Researcher: The target is the FAD assembly factor SdhE from an Oceanospirillaceae bacterium. Its site combines helical surfaces with adjoining loops, and the binder is a nanobody.

Target sequence: MGDGKVLSATELKRQIWHSRRGMLELDVLLEPFARNELANLAGHEQQVYIRLLAHQDPDIFAWLMGNAKCPDQDLASMVERIQHYAASGFST

Starting nanobody: QVQLVESGGGLVQPGGSLRLSCVASGFTFNPDSIIISGWFRQAPGKEREGLSRILRTPNDVTSYSDSVKGRFTISRDNAKNTVYLQMNSLKPEDTAVYYCARQIAGYGRREWSEYWGQGTQVTVSS

Predicted structure:
Amino acid sequence: MGDGKVLSATELKRQIWHSRRGMLELDVLLEPFARNELANLAGHEQQVYIRLLAHQDPDIFAWLMGNAKCPDQDLASMVERIQHYAASGFST
Amino acid sequence: QVQLVESGGGLVQPGGSLRLSCVASGFTFNPDSIIISGWFRQAPGKEREGLSRILRTPNDVTSYSDSVKGRFTISRDNAKNTVYLQMNSLKPEDTAVYYCARQIAGYGRREWSEYWGQGTQVTVSS
Repeated sequence: MGDGKVLSATELKRQIWHSRRGMLELDVLLEPFARNELANLAGHEQQVYIRLLAHQDPDIFAWLMGNAKCPDQDLASMVERIQHYAASGFST
Repeated sequence: QVQLVESGGGLVQPGGSLRLSCVASGFTFNPDSIIISGWFRQAPGKEREGLSRILRTPNDVTSYSDSVKGRFTISRDNAKNTVYLQMNSLKPEDTAVYYCARQIAGYGRREWSEYWGQGTQVTVSS
């Protein structure tokens, strides 16, 4: 796995699949972002998204809703990207 | 049944201002629900254009299209179940029917529920 390398098409499909958590509140925020924006990020930023998905659903949800502080600045920046994408109307 | 009703449209001169309101009824708020509200417009013969959206968080996350950024401001008042669009520096090209919309997920819903108002006319003319 190369840090900074962009994800292949196969790996993007895998991350889109991982973005469906089985919790509707997360799925409606994460899956559209992964489907429509993840490929557009730099490879390092794609790795931050993958690391975000490694956390537990209640923690991810609390961060995305602004109800808890992220553990580090890279995750906080990724959460902000997801929030802004949801607000932009590109999630349908 | 959830209903969205827009008000505040009308005739205004170029450079003027209007404030649109979108009141939701038949809706029970749950703090764990995802709620995204937005404003759209459609002029005759044109495709519907998204103008602004707001994701309900403690600090609100907002987005604006380039055509209205700096001139329009979205806001909300949870106590009145209302979303606003403050429109300043209006131009003739802002003439359109304006619609509010709300997308809701969670609290017993299996998918996004999407609701639209019937629209309010805004006309900017000398």

Modeller: All structures and effects discussed here are computed predictions, and real binding may differ. Numbering runs sequentially along each chain, without an antibody scheme.

Researcher: What does the replacement D32S do in CDR1?

Modeller: Binder Asp32 only grazes target Glu25 and Phe61. The modelled interaction is essentially unchanged. Serine stays just as peripheral, and the starting design remains the current lead.

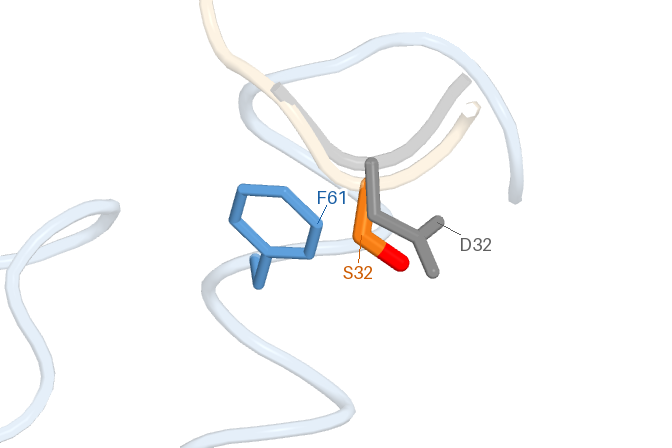
D32S near target Phe61, with the old side chain gray, the new one orange and target residues blue. Here and below, any dashes link polar atoms that lie close in one sampled model; some don't hold up in repeat predictions, and the text doesn't count them.

Researcher: And V61F, in CDR2?

Modeller: Binder Val61 rests against target Gln83 and His84. Phenylalanine is expected to reduce affinity. No reliable pose emerges, perhaps because the ring is too bulky beside that helix.

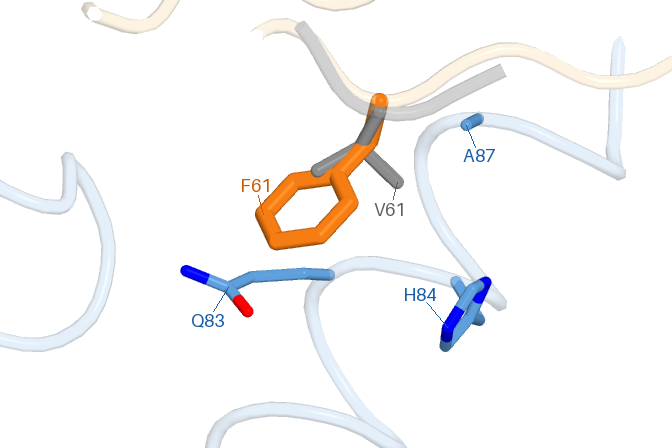
V61F with target Gln83, His84 and Ala87.

Researcher: What about L55P, in the same loop?

Modeller: Binder Leu55 lies against target Gln83. With proline the modelled interaction gets much weaker, and the nanobody cannot be placed confidently. Proline may both remove packing and distort the backbone.

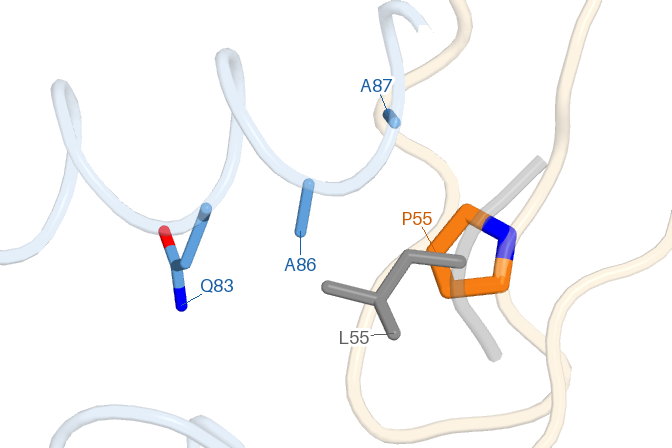
L55P laid onto the earlier pose, with target Gln83, Ala86 and Ala87.

Researcher: Binder Thr57, also in CDR2, touches target Met65. How does T57W fare?

Modeller: Predicted affinity falls sharply. The pose is uncertain, but tryptophan plausibly needs more room than this spot offers.

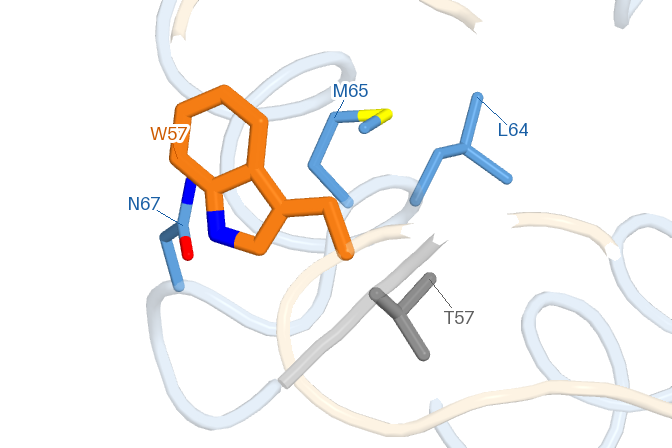
T57W laid onto the earlier pose, with target Leu64, Met65 and Asn67.

Researcher: What happens with I34E?

Modeller: Ile34 in CDR1 sits among target Glu25, Val28, Leu29, Phe61 and Met65. This candidate's modelled interaction is far weaker, with no dependable pose. Burying a negative charge in a mostly hydrophobic patch, next to another glutamate, is probably costly.

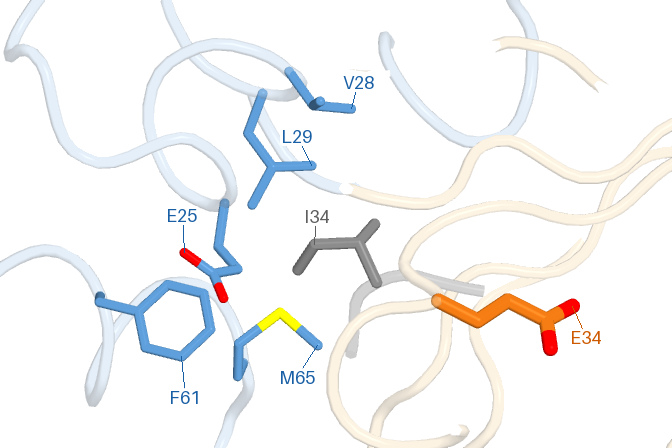
I34E with target Glu25, Val28, Leu29, Phe61 and Met65.

Researcher: And R53Y?

Modeller: Arg53 in CDR2 contacts target Ala87 and Gly89. The replacement is expected to enhance affinity greatly, and this candidate becomes the current lead. Tyrosine keeps those partners and adds target Ser88 and Phe90. Binder Ile36 and Phe40 also reach that phenylalanine, while target Ala87 gains packing from binder Val61 and loses it from binder Ser63. Exchanging a flexible, charged chain for a flat ring seems to help build a hydrophobic cradle for target Phe90.

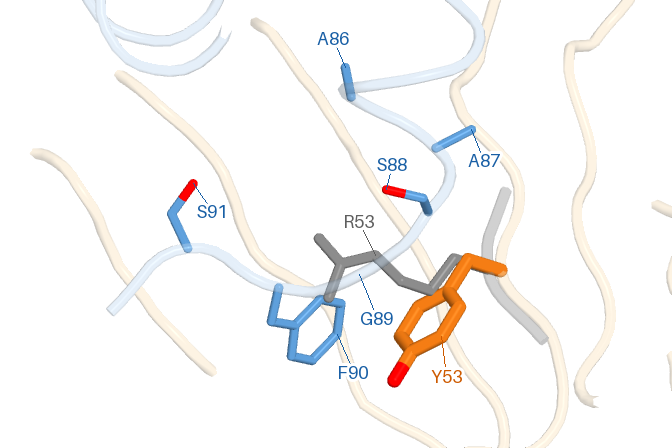
R53Y with target Ala86 through Ser91.

Researcher: With Tyr53 carried forward, what does Q103L do?

Modeller: Gln103 in CDR3 lies against target Phe90 and Ser91, hydrogen-bonding to the serine's backbone. Leucine makes the modelled interaction much weaker. No trustworthy pose remains, and a likely cause is that leucine's side chain cannot form that bond.

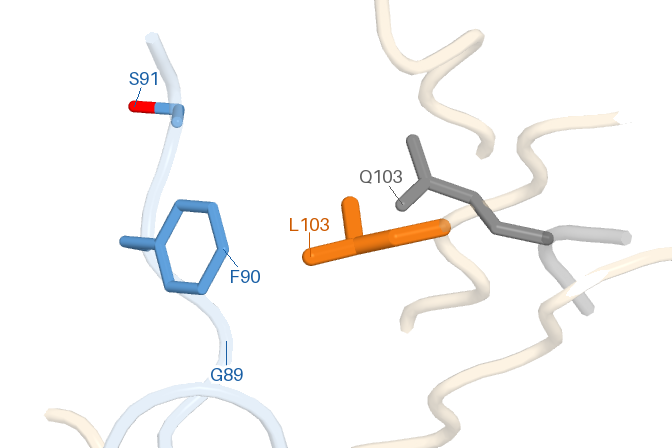
Q103L with target Gly89, Phe90 and Ser91.

Researcher: Binder Tyr53 spans target Ala87 through Phe90. What about Y53L?

Modeller: Expected affinity drops. Leucine touches the same residues, and binder Trp116 now meets target Phe90, though binder Val61 leaves target Ala87. Those contacts alone don't explain the drop; a broad ring may simply fit this stretch more closely.

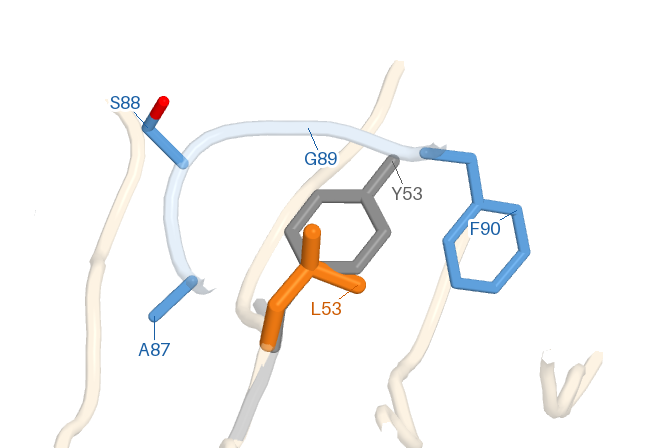
Y53L with target Ala87, Ser88, Gly89 and Phe90.

Researcher: How does G38D turn out?

Modeller: Gly38 in CDR1 just brushes target Phe90. Aspartate is expected to reduce affinity severely, and the placement becomes unreliable. Glycine may leave space for the target's ring, which a charged side chain would crowd.

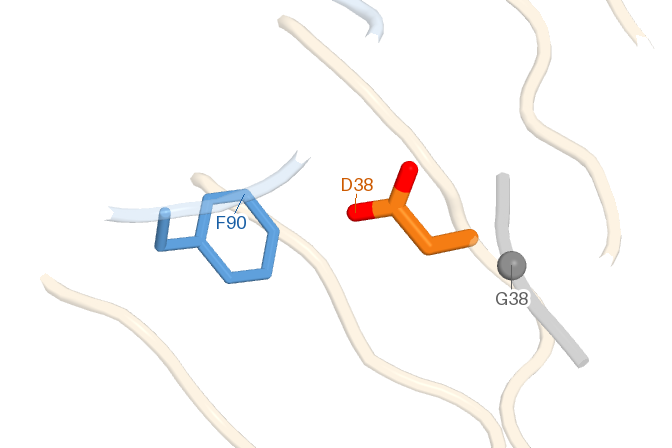
G38D beside target Phe90.

Researcher: And E114Y, in CDR3?

Modeller: Binder Glu114 has only glancing contact with target Phe90 and Ser91. Predicted affinity holds about level, so the current lead stays. The nanobody adopts a different pose, in which the tyrosine finds no consistent target partner.

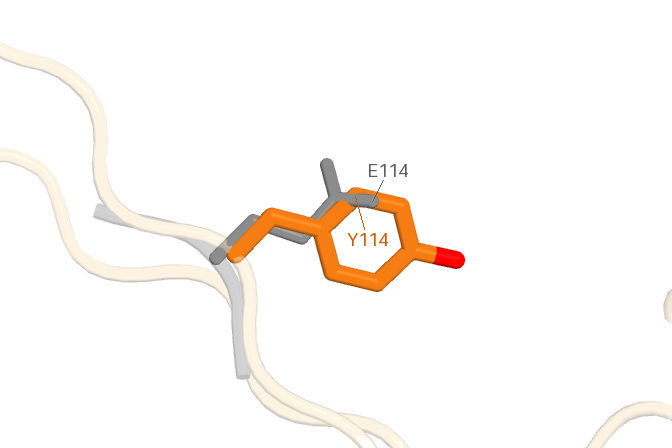
E114Y with the old binder laid onto the new pose and no target residue close enough to draw.

Researcher: Binder Gln103 touches target Phe90 and bonds to the backbone of target Ser91. What does Q103R do?

Modeller: The modelled interaction gets weaker. In a shifted pose, arginine bonds to the backbone of target Ala86 and lies against Gly89 and Phe90. Binder Ile36 gains target Ala87, but binder Tyr53 loses target Ser88, Gly89 and Phe90, and binder Asp32 comes against the like-charged target Glu25. The new bond probably cannot repay the lost ring contacts and added repulsion.

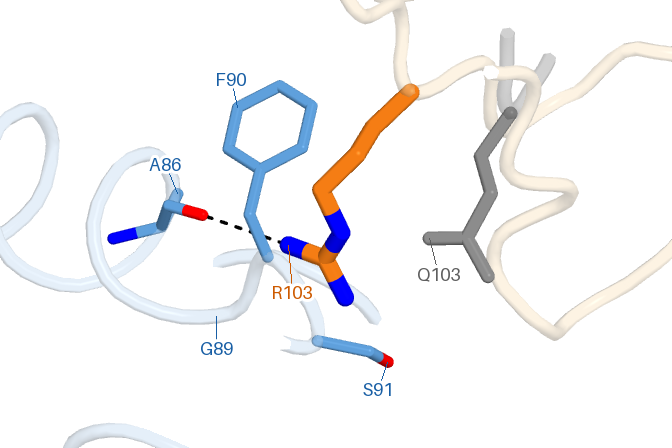
Q103R with target Ala86, Gly89, Phe90 and Ser91.

Researcher: What about P58A?

Modeller: Pro58 in CDR2 rests on target Gly66. The modelled interaction gets stronger, making R53Y+P58A the current lead. Alanine keeps that contact and adds a backbone-to-backbone hydrogen bond with target Met65, while binder Leu55 gains target Ala87. Unlike proline, alanine has a backbone NH and more conformational freedom, either of which could enable the bond.

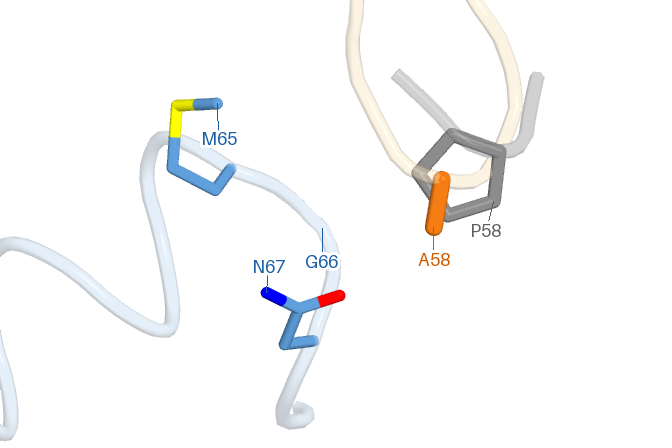
P58A with target Met65, Gly66 and Asn67.

Researcher: On that background, how does D32Y fare?

Modeller: Binder Asp32 still only skims target Glu25 and Phe61. No clear change in affinity is expected, and the replacement is not kept. Tyrosine does settle against target Phe61, but contact at this edge apparently adds little.

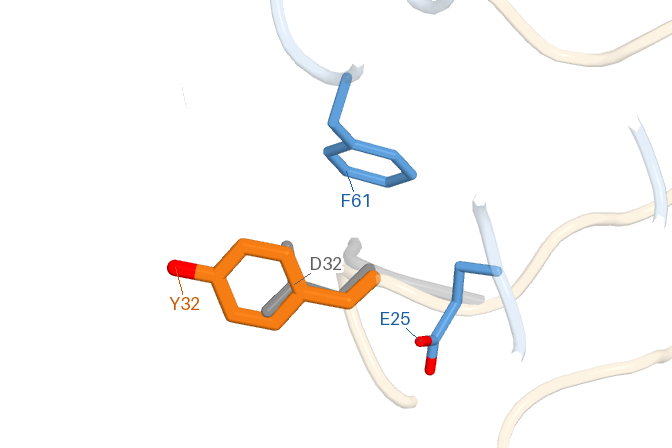
D32Y with target Glu25 and Phe61.

Researcher: And W112L?

Modeller: Trp112 in CDR3 bridges target Val28 and Ser91, with a hydrogen bond to the serine. Leucine is expected to reduce affinity. The pose changes, and leucine meets target Met65 instead. It likely lacks the reach to hold the bridge, and its side chain has no hydrogen-bond donor.

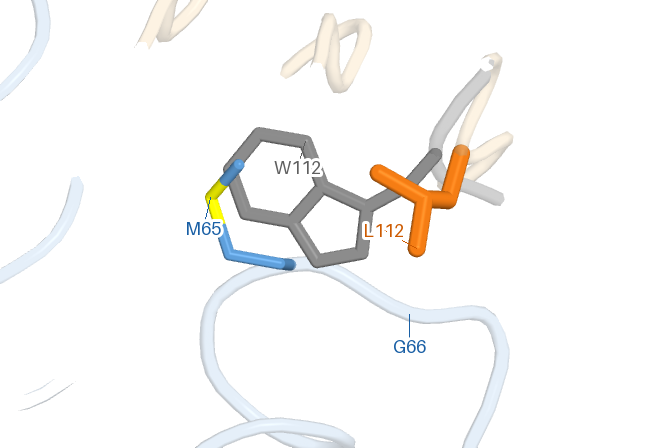
W112L with the old binder laid onto the new pose, near target Met65 and Gly66.

Researcher: Binder Leu55 now contacts target Gln83 and Ala87. What happens with L55I?

Modeller: The modelled interaction becomes far weaker. Isoleucine keeps only target Gln83 as the pose shifts. Binder Ile36 and Tyr53 pick up target Ala87, and binder Asn59 bonds to the backbone of target Gly66. However, binder Ile34 loses target Val28, and binder Tyr53 loses target Ser88 and Gly89. Branching closer to the backbone may be enough to unsettle the wider interface.

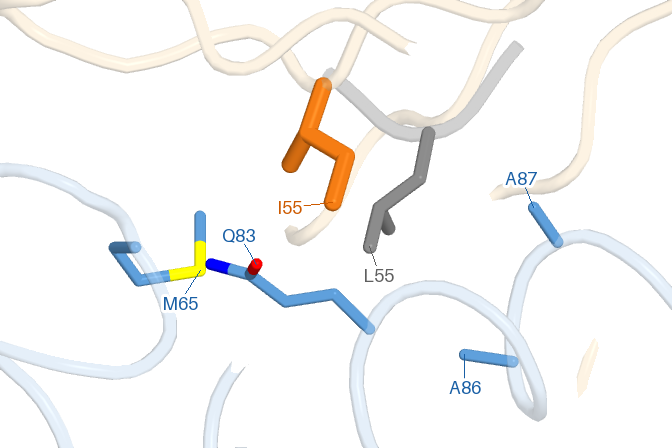
L55I with target Met65, Gln83, Ala86 and Ala87.

Researcher: What about W112E, at the binder tryptophan linking target Val28 and Ser91?

Modeller: Predicted affinity declines. The nanobody sits differently, and glutamate makes no lasting target contact. As with leucine, losing the large ring and its NH is a plausible cause.

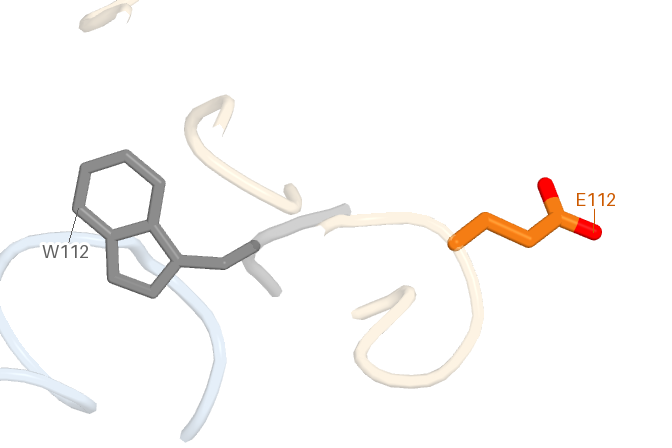
W112E with the old binder laid onto the new pose and no target residue near enough to show.

Researcher: And I36W, in CDR1?

Modeller: Binder Ile36 nestles against target Ala86 and Phe90. This replacement is expected to reduce affinity greatly. Tryptophan reaches target Val28, Leu29 and Phe90 and bonds to the backbone of Ala86, while binder Leu55 loses target Gln83. The contacts don't readily explain so large a loss, though the bulk may strain neighbouring packing.

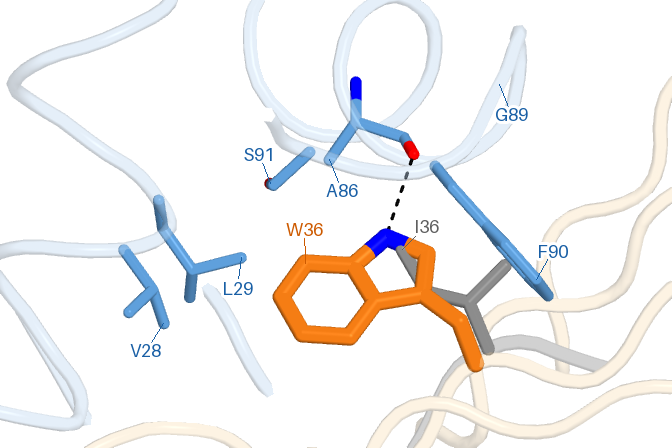
I36W with target Val28, Leu29, Ala86, Gly89, Phe90 and Ser91.

Researcher: Which candidate is best overall?

Modeller: R53Y+P58A, whose modelled interaction is far stronger than the starting design's, with a confidently predicted interface.

Final sequence: QVQLVESGGGLVQPGGSLRLSCVASGFTFNPDSIIISGWFRQAPGKEREGLSYILRTANDVTSYSDSVKGRFTISRDNAKNTVYLQMNSLKPEDTAVYYCARQIAGYGRREWSEYWGQGTQVTVSS

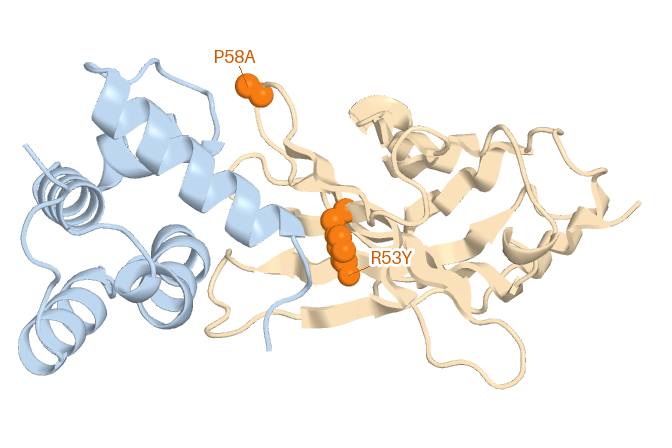
The final complex, with the target pale blue, the binder pale orange and the R53Y+P58A side chains as orange spheres.

Researcher: So what does this target want from a binder?

Modeller: The predictions favor covering two hydrophobic features. Binder Ile34 fills the patch around target Val28, Leu29, Phe61 and Met65. Target Phe90 is cradled by binder Ile36, Phe40, Ala101 and an aromatic Tyr53, with Gly38 apparently leaving room.

Around these, the predictions favor binder Gln103 and Trp112 for packing and hydrogen bonds at the target's tail, and Ala58 for a backbone bond to target Met65. The rest of the CDR2 contact surface suits modest side chains: Leu55, Thr57 and Val61. Binder positions 32 and 114 appear tolerant but offer no gain.

They disfavor acidic residues at binder positions 34, 38 and 112, large rings at 36, 57 and 61, and proline or isoleucine at 55. Leucine is a poor substitute at 53, 103 or 112, as is arginine at 103. In these models, a close fit counts for more than added bulk or extra contacts.